Student: The target is an ArnR1-like winged helix-turn-helix domain-containing protein from Chlamydiota, possibly just one domain of it: MSHKAHTADERFIICAYQALEALNDKEAPLNFYQVGEKAGITHKGVKAICKLLIQANFIKKISDEEIYLTQNGEQLALRLLDE

The starting antibody Fv is: VH: EVQLVESGGGLVKPGGSLRLSCAASGFTFSDYSMHWVRQTPEKRLEWVATISPDGSEKYFPDSVKGRFTISRDNAKNSLYLQMNSLRAEDTAVYYCARQDNGDSNNLTNGMSVWGQGTTVTVSS VL: DIVMTQTPLSLSVTPGQPASISCKSSQRSEFKLARLLLNWYLQKPGQSPQLLIYYLSDRLSGVPDRFSGSGSGTDFTLKISRVEAEDVGVYYCMQLPDYIYTFGGGTKVEIK

Predicted starting complex, target first:
Amino acid sequence: MSHKAHTADERFIICAYQALEALNDKEAPLNFYQVGEKAGITHKGVKAICKLLIQANFIKKISDEEIYLTQNGEQLALRLLDE
Amino acid sequence: EVQLVESGGGLVKPGGSLRLSCAASGFTFSDYSMHWVRQTPEKRLEWVATISPDGSEKYFPDSVKGRFTISRDNAKNSLYLQMNSLRAEDTAVYYCARQDNGDSNNLTNGMSVWGQGTTVTVSS
Amino acid sequence: DIVMTQTPLSLSVTPGQPASISCKSSQRSEFKLARLLLNWYLQKPGQSPQLLIYYLSDRLSGVPDRFSGSGSGTDFTLKISRVEAEDVGVYYCMQLPDYIYTFGGGTKVEIK
């Protein structure tokens, strides 16, 4: 199954995408700690992952705890889910 | 046509300052992260700075952190690099580059558009 | 610091023959996405760098299919199945290990 094959950083972006699908709003802000919890990531681990994803423009930081998923992030999530 | 044009390079003494500019055209500048990348006389490419689309996030390698600042003016489609406390090892051709944002249904985070470069020489 | 090492430093190829360029990172990133964000650039004589390959193996639109990228872990390869005169220049890999965009030292490809 795709979740068993994915690493923590991959799971984070997948879970972010799935959260937006559940909200039916691709532009909704997400709490990245809550996304990390769904992805099975510690609060320290999720901060490290978000730093990478922000720098690579897969997510955009809104505040100390909130992000948007970028177009790049959406396309990455779709590619990971298709694997 | 998508273009990036750098300017502001020149000869400067160690310890001096320069401000580089990059004029963008042919695309919605505010949608893209932008980079400065330099090419040394030895032809090595070195990343120098990144700025997010809205300018809220900025990243630098340790070699320039505290000496260089990056900024953008989205109303003027312009990217800037302020270089202070210049050293001989900062001598290079400085390129601005656009990071793609995935708007063509492809997964690219690469630097797909580059300017022609502007030359900075730091010499006594 | 993480270093991307390219081999060979230069390569002289008979037109129509294959070429292979290696790029090795000095450390394995703990994040898989950072390892997969491996790009290849070509700088033709007198020009700025241009992106060829992103996300390890994907060709940018307009890049011929004779270019292919591959790799895993710390070892990455760009192959040109049949080198043409327009392929002359310096090839650079780039990766985002440890939050630092890092370029390889370059490989010069020439026609002999």
């Amino acid at each position: 199954m795709s979740h068993k094959a994915h690493t923590a950083d991959e799971r984070f972006i997948i879970c972010a995408y799935q959260a937006l699908e559940a909200l039916n709003d691709k532009e909704a802000p997400l709490n990245f700690y809550q996304v990390g919890e769904k992805a099975g990531i510690t609060h320290k681990g999720v901060k490290a992952i978000c730093k990478l994803l922000i720098q690579a423009n897969f997510i955009k930081k809104i505040s100390d705890e909130e992000i948007y998923l970028t177009q790049n992030g959406e396309q990455l999530a779709l590619r990971l889910l298709d694997e | 046509e998508v273009q990036l044009v750098e300017s502001g390079g020149g000869l400067v003494k160690p310890g001096g300052s320069l401000r580089l500019s990059c004029a963008a055209s042919g695309f919605t500048f505010s949608d893209y992260s932008m980079h400065w990348v330099r090419q040394t006389p030895e032809k090595r490419l070195e990343w120098v700075a990144t700025i997010s689309p809205d300018g809220s996030e900025k990243y630098f390698p340790d070699s320039v952190k505290g000496r260089f600042t990056i900024s953008r003016d989205n109303a003027k489609n312009s990217l800037y690099l302020q270089m202070n406390s210049l050293r001989a090892e900062d001598t290079a051709v400085y390129y601005c580059a656009r990071q793609d944002n995935g708007d063509s249904n492809n997964l690219t985070n690469g630097m797909s558009v580059w300017g022609q470069g502007t030359t900075v020489t730091v010499s006594s | 610091d993480i270093v991307m090492t390219q081999t060979p430093l230069s390569l002289s190829v008979t037109p129509g023959q294959p070429a292979s360029i290696s790029c090795k990172s000095s450390q394995r990133s703990e994040f898989k996405l950072a390892r997969l964000l491996l790009n290849w650039y070509l700088q033709k004589p007198g020009q700025s760098p241009q992106l060829l390959i992103y996300y390890l193996s994907d060709r940018l639109s307009g890049v011929p299919d004779r270019f292919s990228g591959s790799g895993s872990g710390t070892d990455f390869t760009l192959k040109i199945s049949r080198v043409e005169a327009e392929d002359v220049g310096v090839y650079y890999c780039m990766q985002l290990p440890d939050y630092i965009y890092t370029f390889g030292g370059g490989t010069k490809v020439e026609i002999k």

Where does it sit?

Tutor: On a mostly helical surface, where Ile49, Leu52, Leu76 and the loop residue Phe58 offer nonpolar contact among polar Asp9, Glu10, Gln55, Asn72 and Arg79. All structures and outcomes here are computed predictions, not laboratory measurements. Antibody residues carry HC or LC, for heavy or light chain, and are numbered sequentially along each; unprefixed residues are the target's.

Student: LC Tyr99 in CDR-L3 lies against Lys51 and Leu52 and hydrogen-bonds to Gln55 and the Ala48 backbone. What does LC Tyr99→Glu do?

Tutor: It brings a predicted loss, with no reliable pose. Glutamate probably cannot replace the ring's packing.

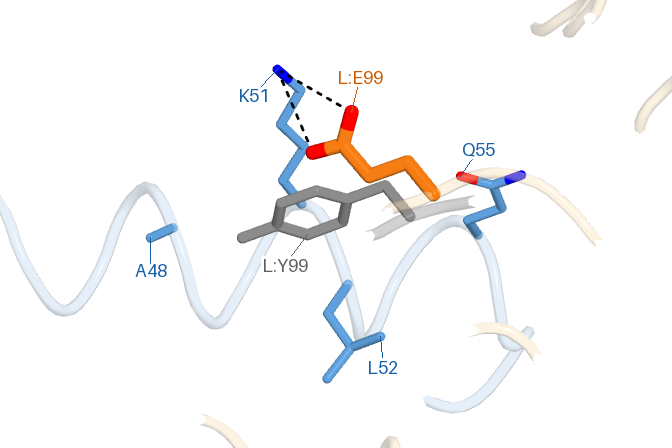
LC Tyr99→Glu, with the old side chain gray, the new one orange, and target Ala48, Lys51, Leu52 and Gln55 blue. Dashes in these pictures mark polar contacts in a single prediction; the text counts only contacts that most of the models share.

Student: The next step combines HC Asp54→Trp, HC Asn101→Gln and HC Gly102→Asn. The aspartate pairs with Lys60, the asparagine grazes Asn57, Gln71 and Asn72, and the glycine has a backbone hydrogen bond with Asn72.

Tutor: The predicted loss is large and the pose uncertain. Removing the salt bridge or glycine's flexibility could be responsible, but their effects cannot be separated.

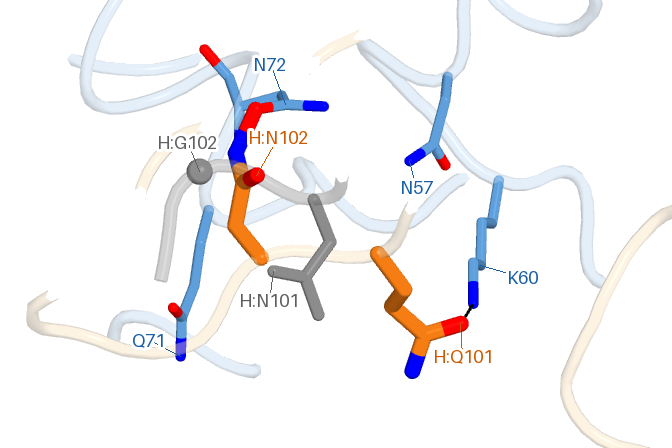
HC Gly102→Asn and HC Asn101→Gln, with target Asn57, Lys60, Gln71 and Asn72.

Student: What about HC Asp103→Arg, LC Leu33→Lys and LC Tyr101→Pro? The aspartate brushes Gln71. The leucine meets Asp9, Glu10 and Leu76, with a backbone hydrogen bond to Asp9, while the tyrosine rests on Gln55 and bonds to its backbone.

Tutor: Another large predicted loss, without a dependable pose. Lysine puts charge in a packed position and proline removes a hydrogen-bonding ring; either might contribute.

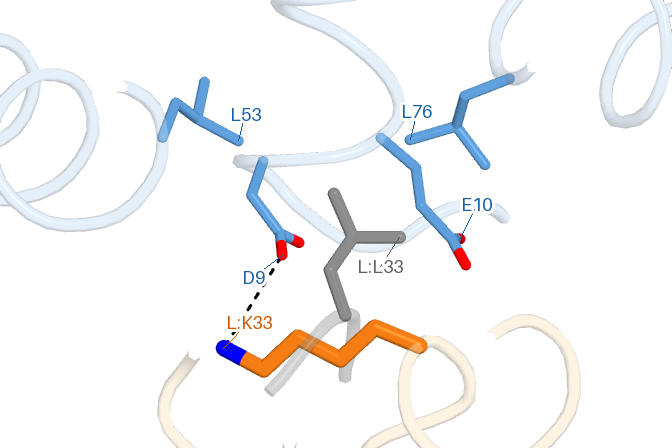
LC Leu33→Lys, with target Asp9, Glu10, Leu53 and Leu76.

Student: HC Pro53 in CDR-H2 has no consistent target contact. Does HC Pro53→Glu matter?

Tutor: The prediction is essentially unchanged, so proline stays. Glutamate only skims Asn57 and Lys60, apparently too peripheral to help, although HC Leu107 picks up contact with Asn72.

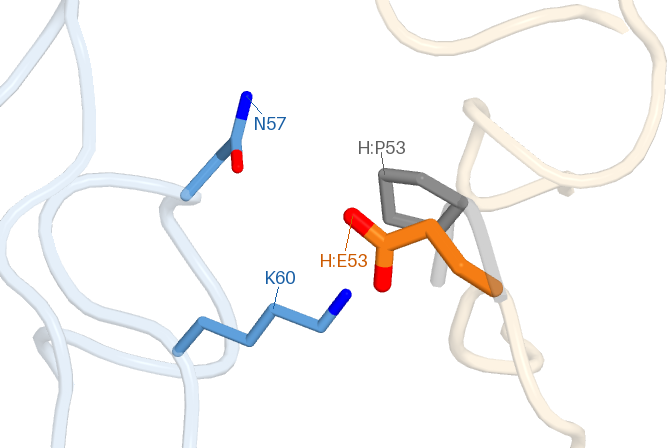
HC Pro53→Glu, with target Asn57 and Lys60.

Student: LC Leu37 in CDR-L1 sits against Phe58. How does LC Leu37→Lys fare?

Tutor: It suffers a large predicted loss, and no pose is trustworthy. This spot likely needs nonpolar bulk, which a charged side chain supplies poorly.

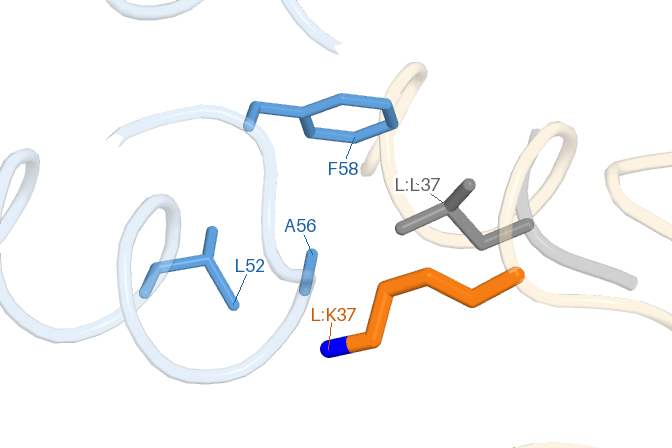
LC Leu37→Lys, with target Leu52, Ala56 and Phe58.

Student: And HC Thr108→Ile in CDR-H3, where threonine just reaches Asn72?

Tutor: A predicted gain makes this the running best. Isoleucine forms a backbone hydrogen bond with Asn72 as HC Gly102 loses its own, and HC Leu107 trades Arg79 for Asn72. Since the new bond involves backbone, the side chain may act by reseating the loop.

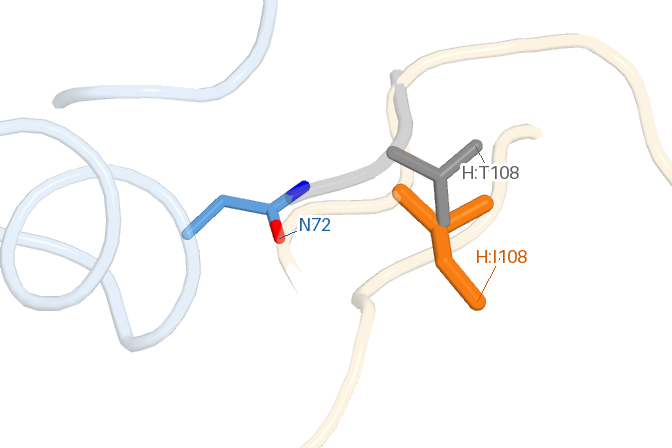
HC Thr108→Ile, with target Asn72.

Student: LC Tyr55 in CDR-L2 leans on Leu76 and Arg79. What follows from LC Tyr55→Ala?

Tutor: There is a predicted gain, and alanine joins HC Ile108 in the running best. It hardly reaches Arg79, but LC Leu33 adds Leu80, and LC Arg35 forms salt bridges with Glu10 and Glu83. Some contacts go, including the bridge from LC Lys32 to Glu10. Removing the ring perhaps lets CDR-L1 settle differently.

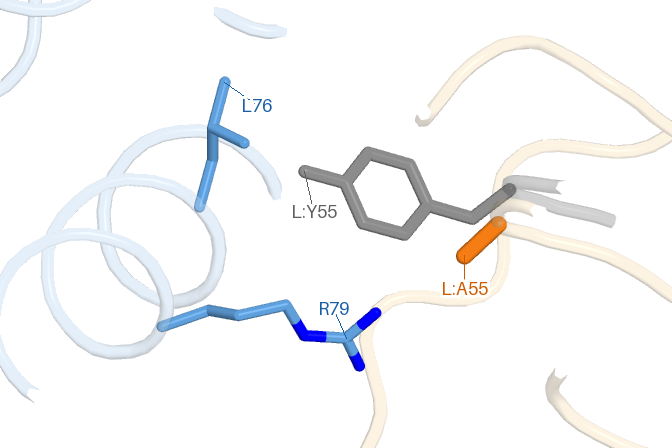
LC Tyr55→Ala, with target Leu76 and Arg79.

Student: LC Leu96 in CDR-L3 contacts Leu52, Gln55 and Ala56. What about LC Leu96→Ile?

Tutor: That substitution gives a large predicted loss. Isoleucine only brushes Gln55, and among other rearrangements HC Tyr59 leaves that residue. Branching nearer the backbone seems to fit poorly in this setting.

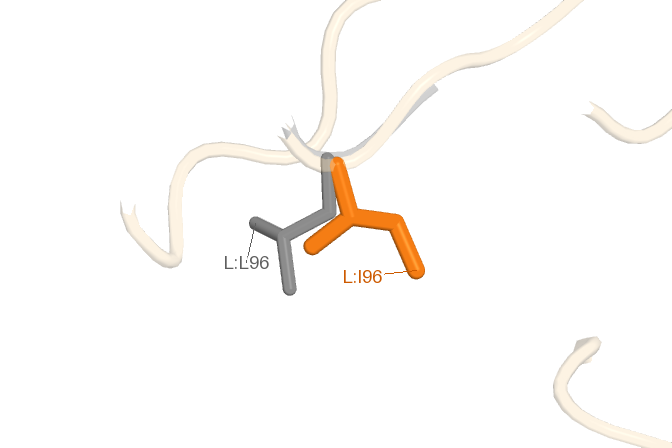
LC Leu96→Ile, with the old binder overlaid on the new pose and no target residue near enough to draw.

Student: LC Leu33 now touches Asp9, Glu10, Leu76 and Leu80, keeping its backbone bond to Asp9. How does LC Leu33→Tyr compare?

Tutor: A large loss is predicted. Of those contacts, tyrosine retains only Leu76. The ring is probably too bulky to let the loop lie against Asp9.

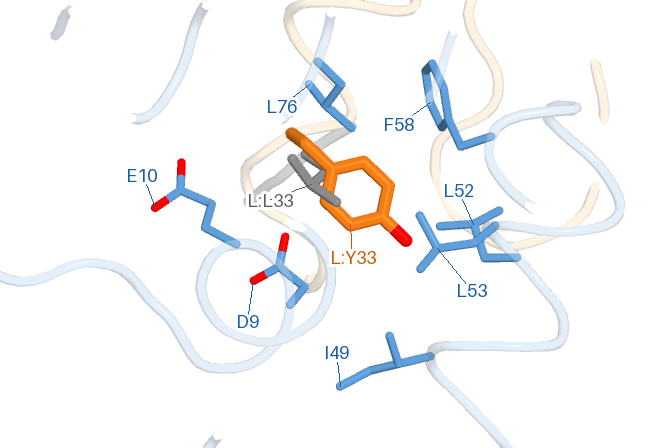
LC Leu33→Tyr, with target residues including Asp9, Glu10, Phe58 and Leu76.

Student: In the running best, HC Asn101 hydrogen-bonds to Asn57. What happens with HC Asn101→Ala?

Tutor: The prediction stays about level, and asparagine is retained. Alanine makes only glancing contact with Asn57, Gln71 and Asn72, suggesting that the bond adds little.

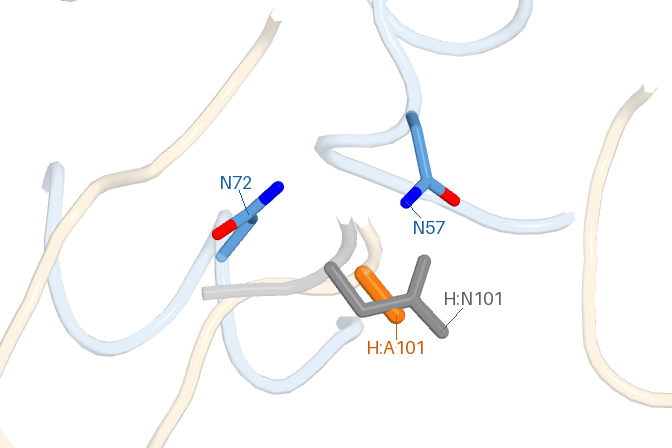
HC Asn101→Ala, with target Asn57 and Asn72.

Student: LC Lys32 lies along Thr7 and Glu10, with a backbone hydrogen bond to Asp9. And LC Lys32→Leu?

Tutor: The result is a large predicted loss with no settled pose. Even without a steady salt bridge, lysine plausibly suits this acidic patch better than leucine.

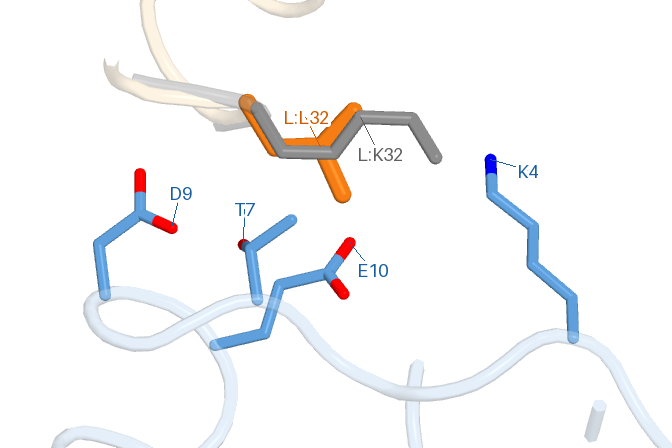
LC Lys32→Leu, with target Lys4, Thr7, Asp9 and Glu10.

Student: The next step joins LC Arg35→Glu, LC Ala55→Tyr and LC Leu96→Ile. Beforehand, arginine pairs with Glu10 and Glu83, alanine grazes Arg79, and leucine contacts Leu52, Gln55 and Ala56.

Tutor: Together they yield a predicted gain, and all enter the running best. The pose shifts. Glutamate has no lasting contact and isoleucine just brushes Gln55, but the restored tyrosine now lies against Phe58 and Asn72, hydrogen-bonding to Asn72 and the Ala56 backbone. HC Asn101 gains packing against Asn57, and HC Leu107 against Gln71.

The tyrosine's new seat may offset the lost contacts, though no substitution can take sole credit. Removing that tyrosine helps earlier, and the isoleucine alone hurts, so their effects appear to depend on context.

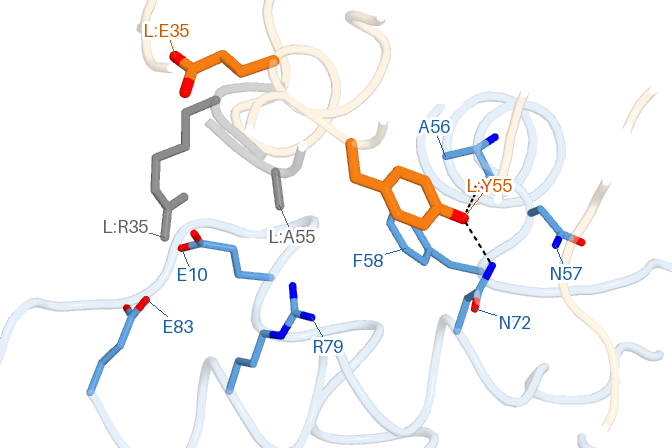
LC Ala55→Tyr and LC Arg35→Glu, with target residues including Glu10, Ala56, Phe58, Asn72 and Glu83.

Student: What of HC Leu107→Gly, LC Leu33→Asn and LC Tyr55→Arg? The HC leucine covers Gln71, Asn72 and Gln75, the LC leucine holds Asp9, Glu10 and Leu76, and the tyrosine has the contacts just described.

Tutor: They produce a large predicted loss and a different pose. Glycine skims Phe58 and Leu76, asparagine meets Thr7, and arginine pairs with Asp9 and Glu10. Those salt bridges apparently cannot repay so much lost packing.

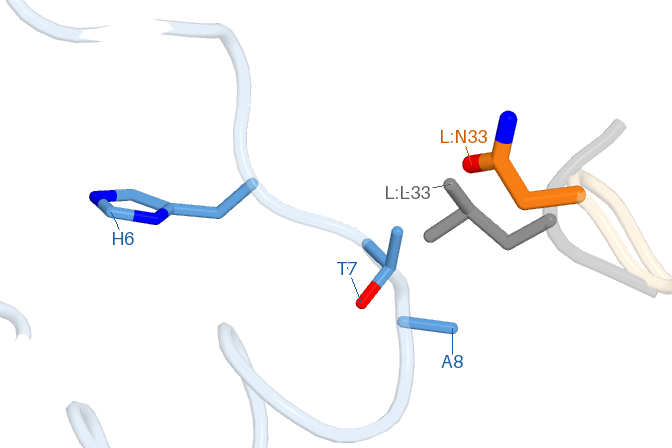
LC Leu33→Asn, with the old binder overlaid on the new pose beside target His6, Thr7 and Ala8.

Student: And LC Phe31→Met, LC Leu36→Phe and LC Asp98→Ser? The original phenylalanine touches Asp9, Ala48, Ile49 and Leu52, and the leucine Phe58 and Leu76. The aspartate has a salt bridge to Lys51 and a backbone bond with Gln55.

Tutor: Here too the predicted loss is large. Methionine keeps the same partners, but the new phenylalanine only grazes Arg79 and serine has no stable contact. LC Asp58 also loses its bridge to Arg79, while HC Glu57 gains one to Lys61. This points toward LC positions 36 and 98, without isolating either.

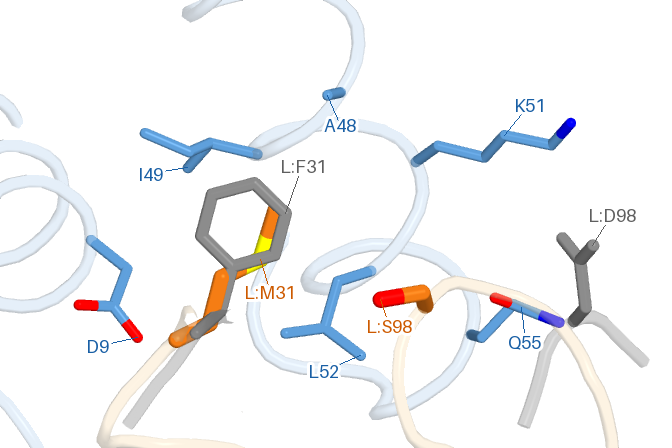
LC Phe31→Met and LC Asp98→Ser, with target Asp9, Ala48, Ile49, Lys51, Leu52 and Gln55.

Student: HC Asp103 lightly touches Gln71. What does HC Asp103→Asn change?

Tutor: Little in the prediction, so the running best stands. Asparagine makes no persistent contact, and the negative charge seems dispensable here.

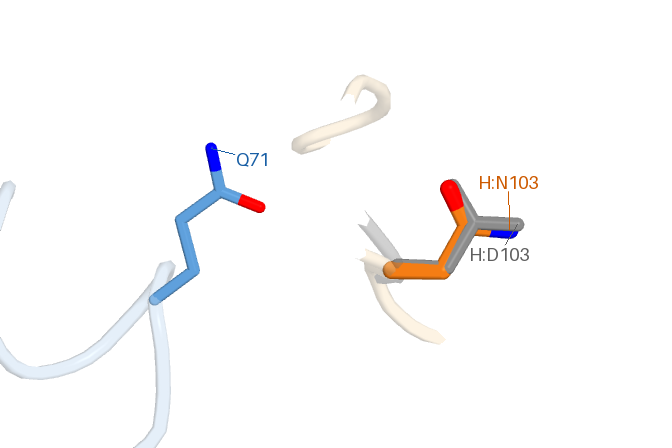
HC Asp103→Asn, with target Gln71.

Student: LC Leu37 now rests on Ala56. How about LC Leu37→Gly?

Tutor: It causes a large predicted loss. Glycine loses that contact and the pose shifts: LC Leu36 leaves Phe58 and HC Leu107 leaves Gln71, while HC Glu57 and HC Tyr59 reach Lys61 and Lys51 respectively. As with lysine here, the likely problem is the missing nonpolar support.

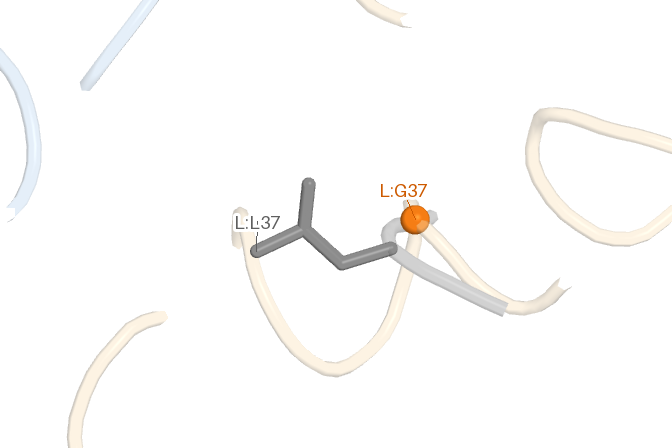
LC Leu37→Gly, with the old binder overlaid on the new pose and no target residue within drawing range.

Student: Which design comes out best overall?

Tutor: The one carrying HC Thr108→Ile, LC Arg35→Glu and LC Leu96→Ile, with LC Tyr55 restored. It shows a large predicted gain over the start and a confidently modelled interface: VH: EVQLVESGGGLVKPGGSLRLSCAASGFTFSDYSMHWVRQTPEKRLEWVATISPDGSEKYFPDSVKGRFTISRDNAKNSLYLQMNSLRAEDTAVYYCARQDNGDSNNLINGMSVWGQGTTVTVSS VL: DIVMTQTPLSLSVTPGQPASISCKSSQRSEFKLAELLLNWYLQKPGQSPQLLIYYLSDRLSGVPDRFSGSGSGTDFTLKISRVEAEDVGVYYCMQIPDYIYTFGGGTKVEIK

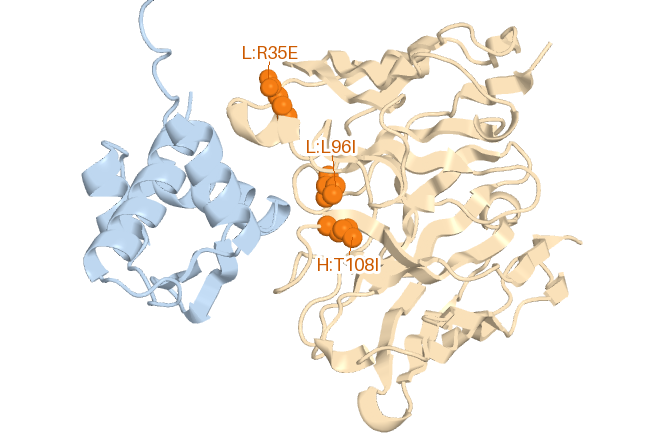
The whole final complex, with the target pale blue, the binder pale orange, and side chains differing from the start as orange spheres.

Student: So what does this target want from a binder?

Tutor: The predictions favor a closely fitted CDR-L1: LC Phe31 against Ile49 and Leu52, and leucines at LC 33, 36 and 37 across Leu76, Phe58 and Ala56. LC Lys32 suits the acidic edge, where it and LC Leu33 make backbone bonds with Asp9.

In the best design, LC Tyr55 supplies a ring and hydrogen bonds around Ala56, Phe58 and Asn72, alongside LC Glu35 and LC Ile96, which are supported only as part of that combination. HC Leu107 covers Gln71, Asn72 and Gln75, with isoleucine favored next to it. LC Tyr99 meets Gln55, while LC Asp58 and LC Asp98 pair with Arg79 and Lys51.

The predictions disfavor lysine or glycine at LC 37, tyrosine at LC 33, leucine at LC 32 and glutamate at LC 99. HC 53, 101 and 103 tolerate the single substitutions tried, without benefit.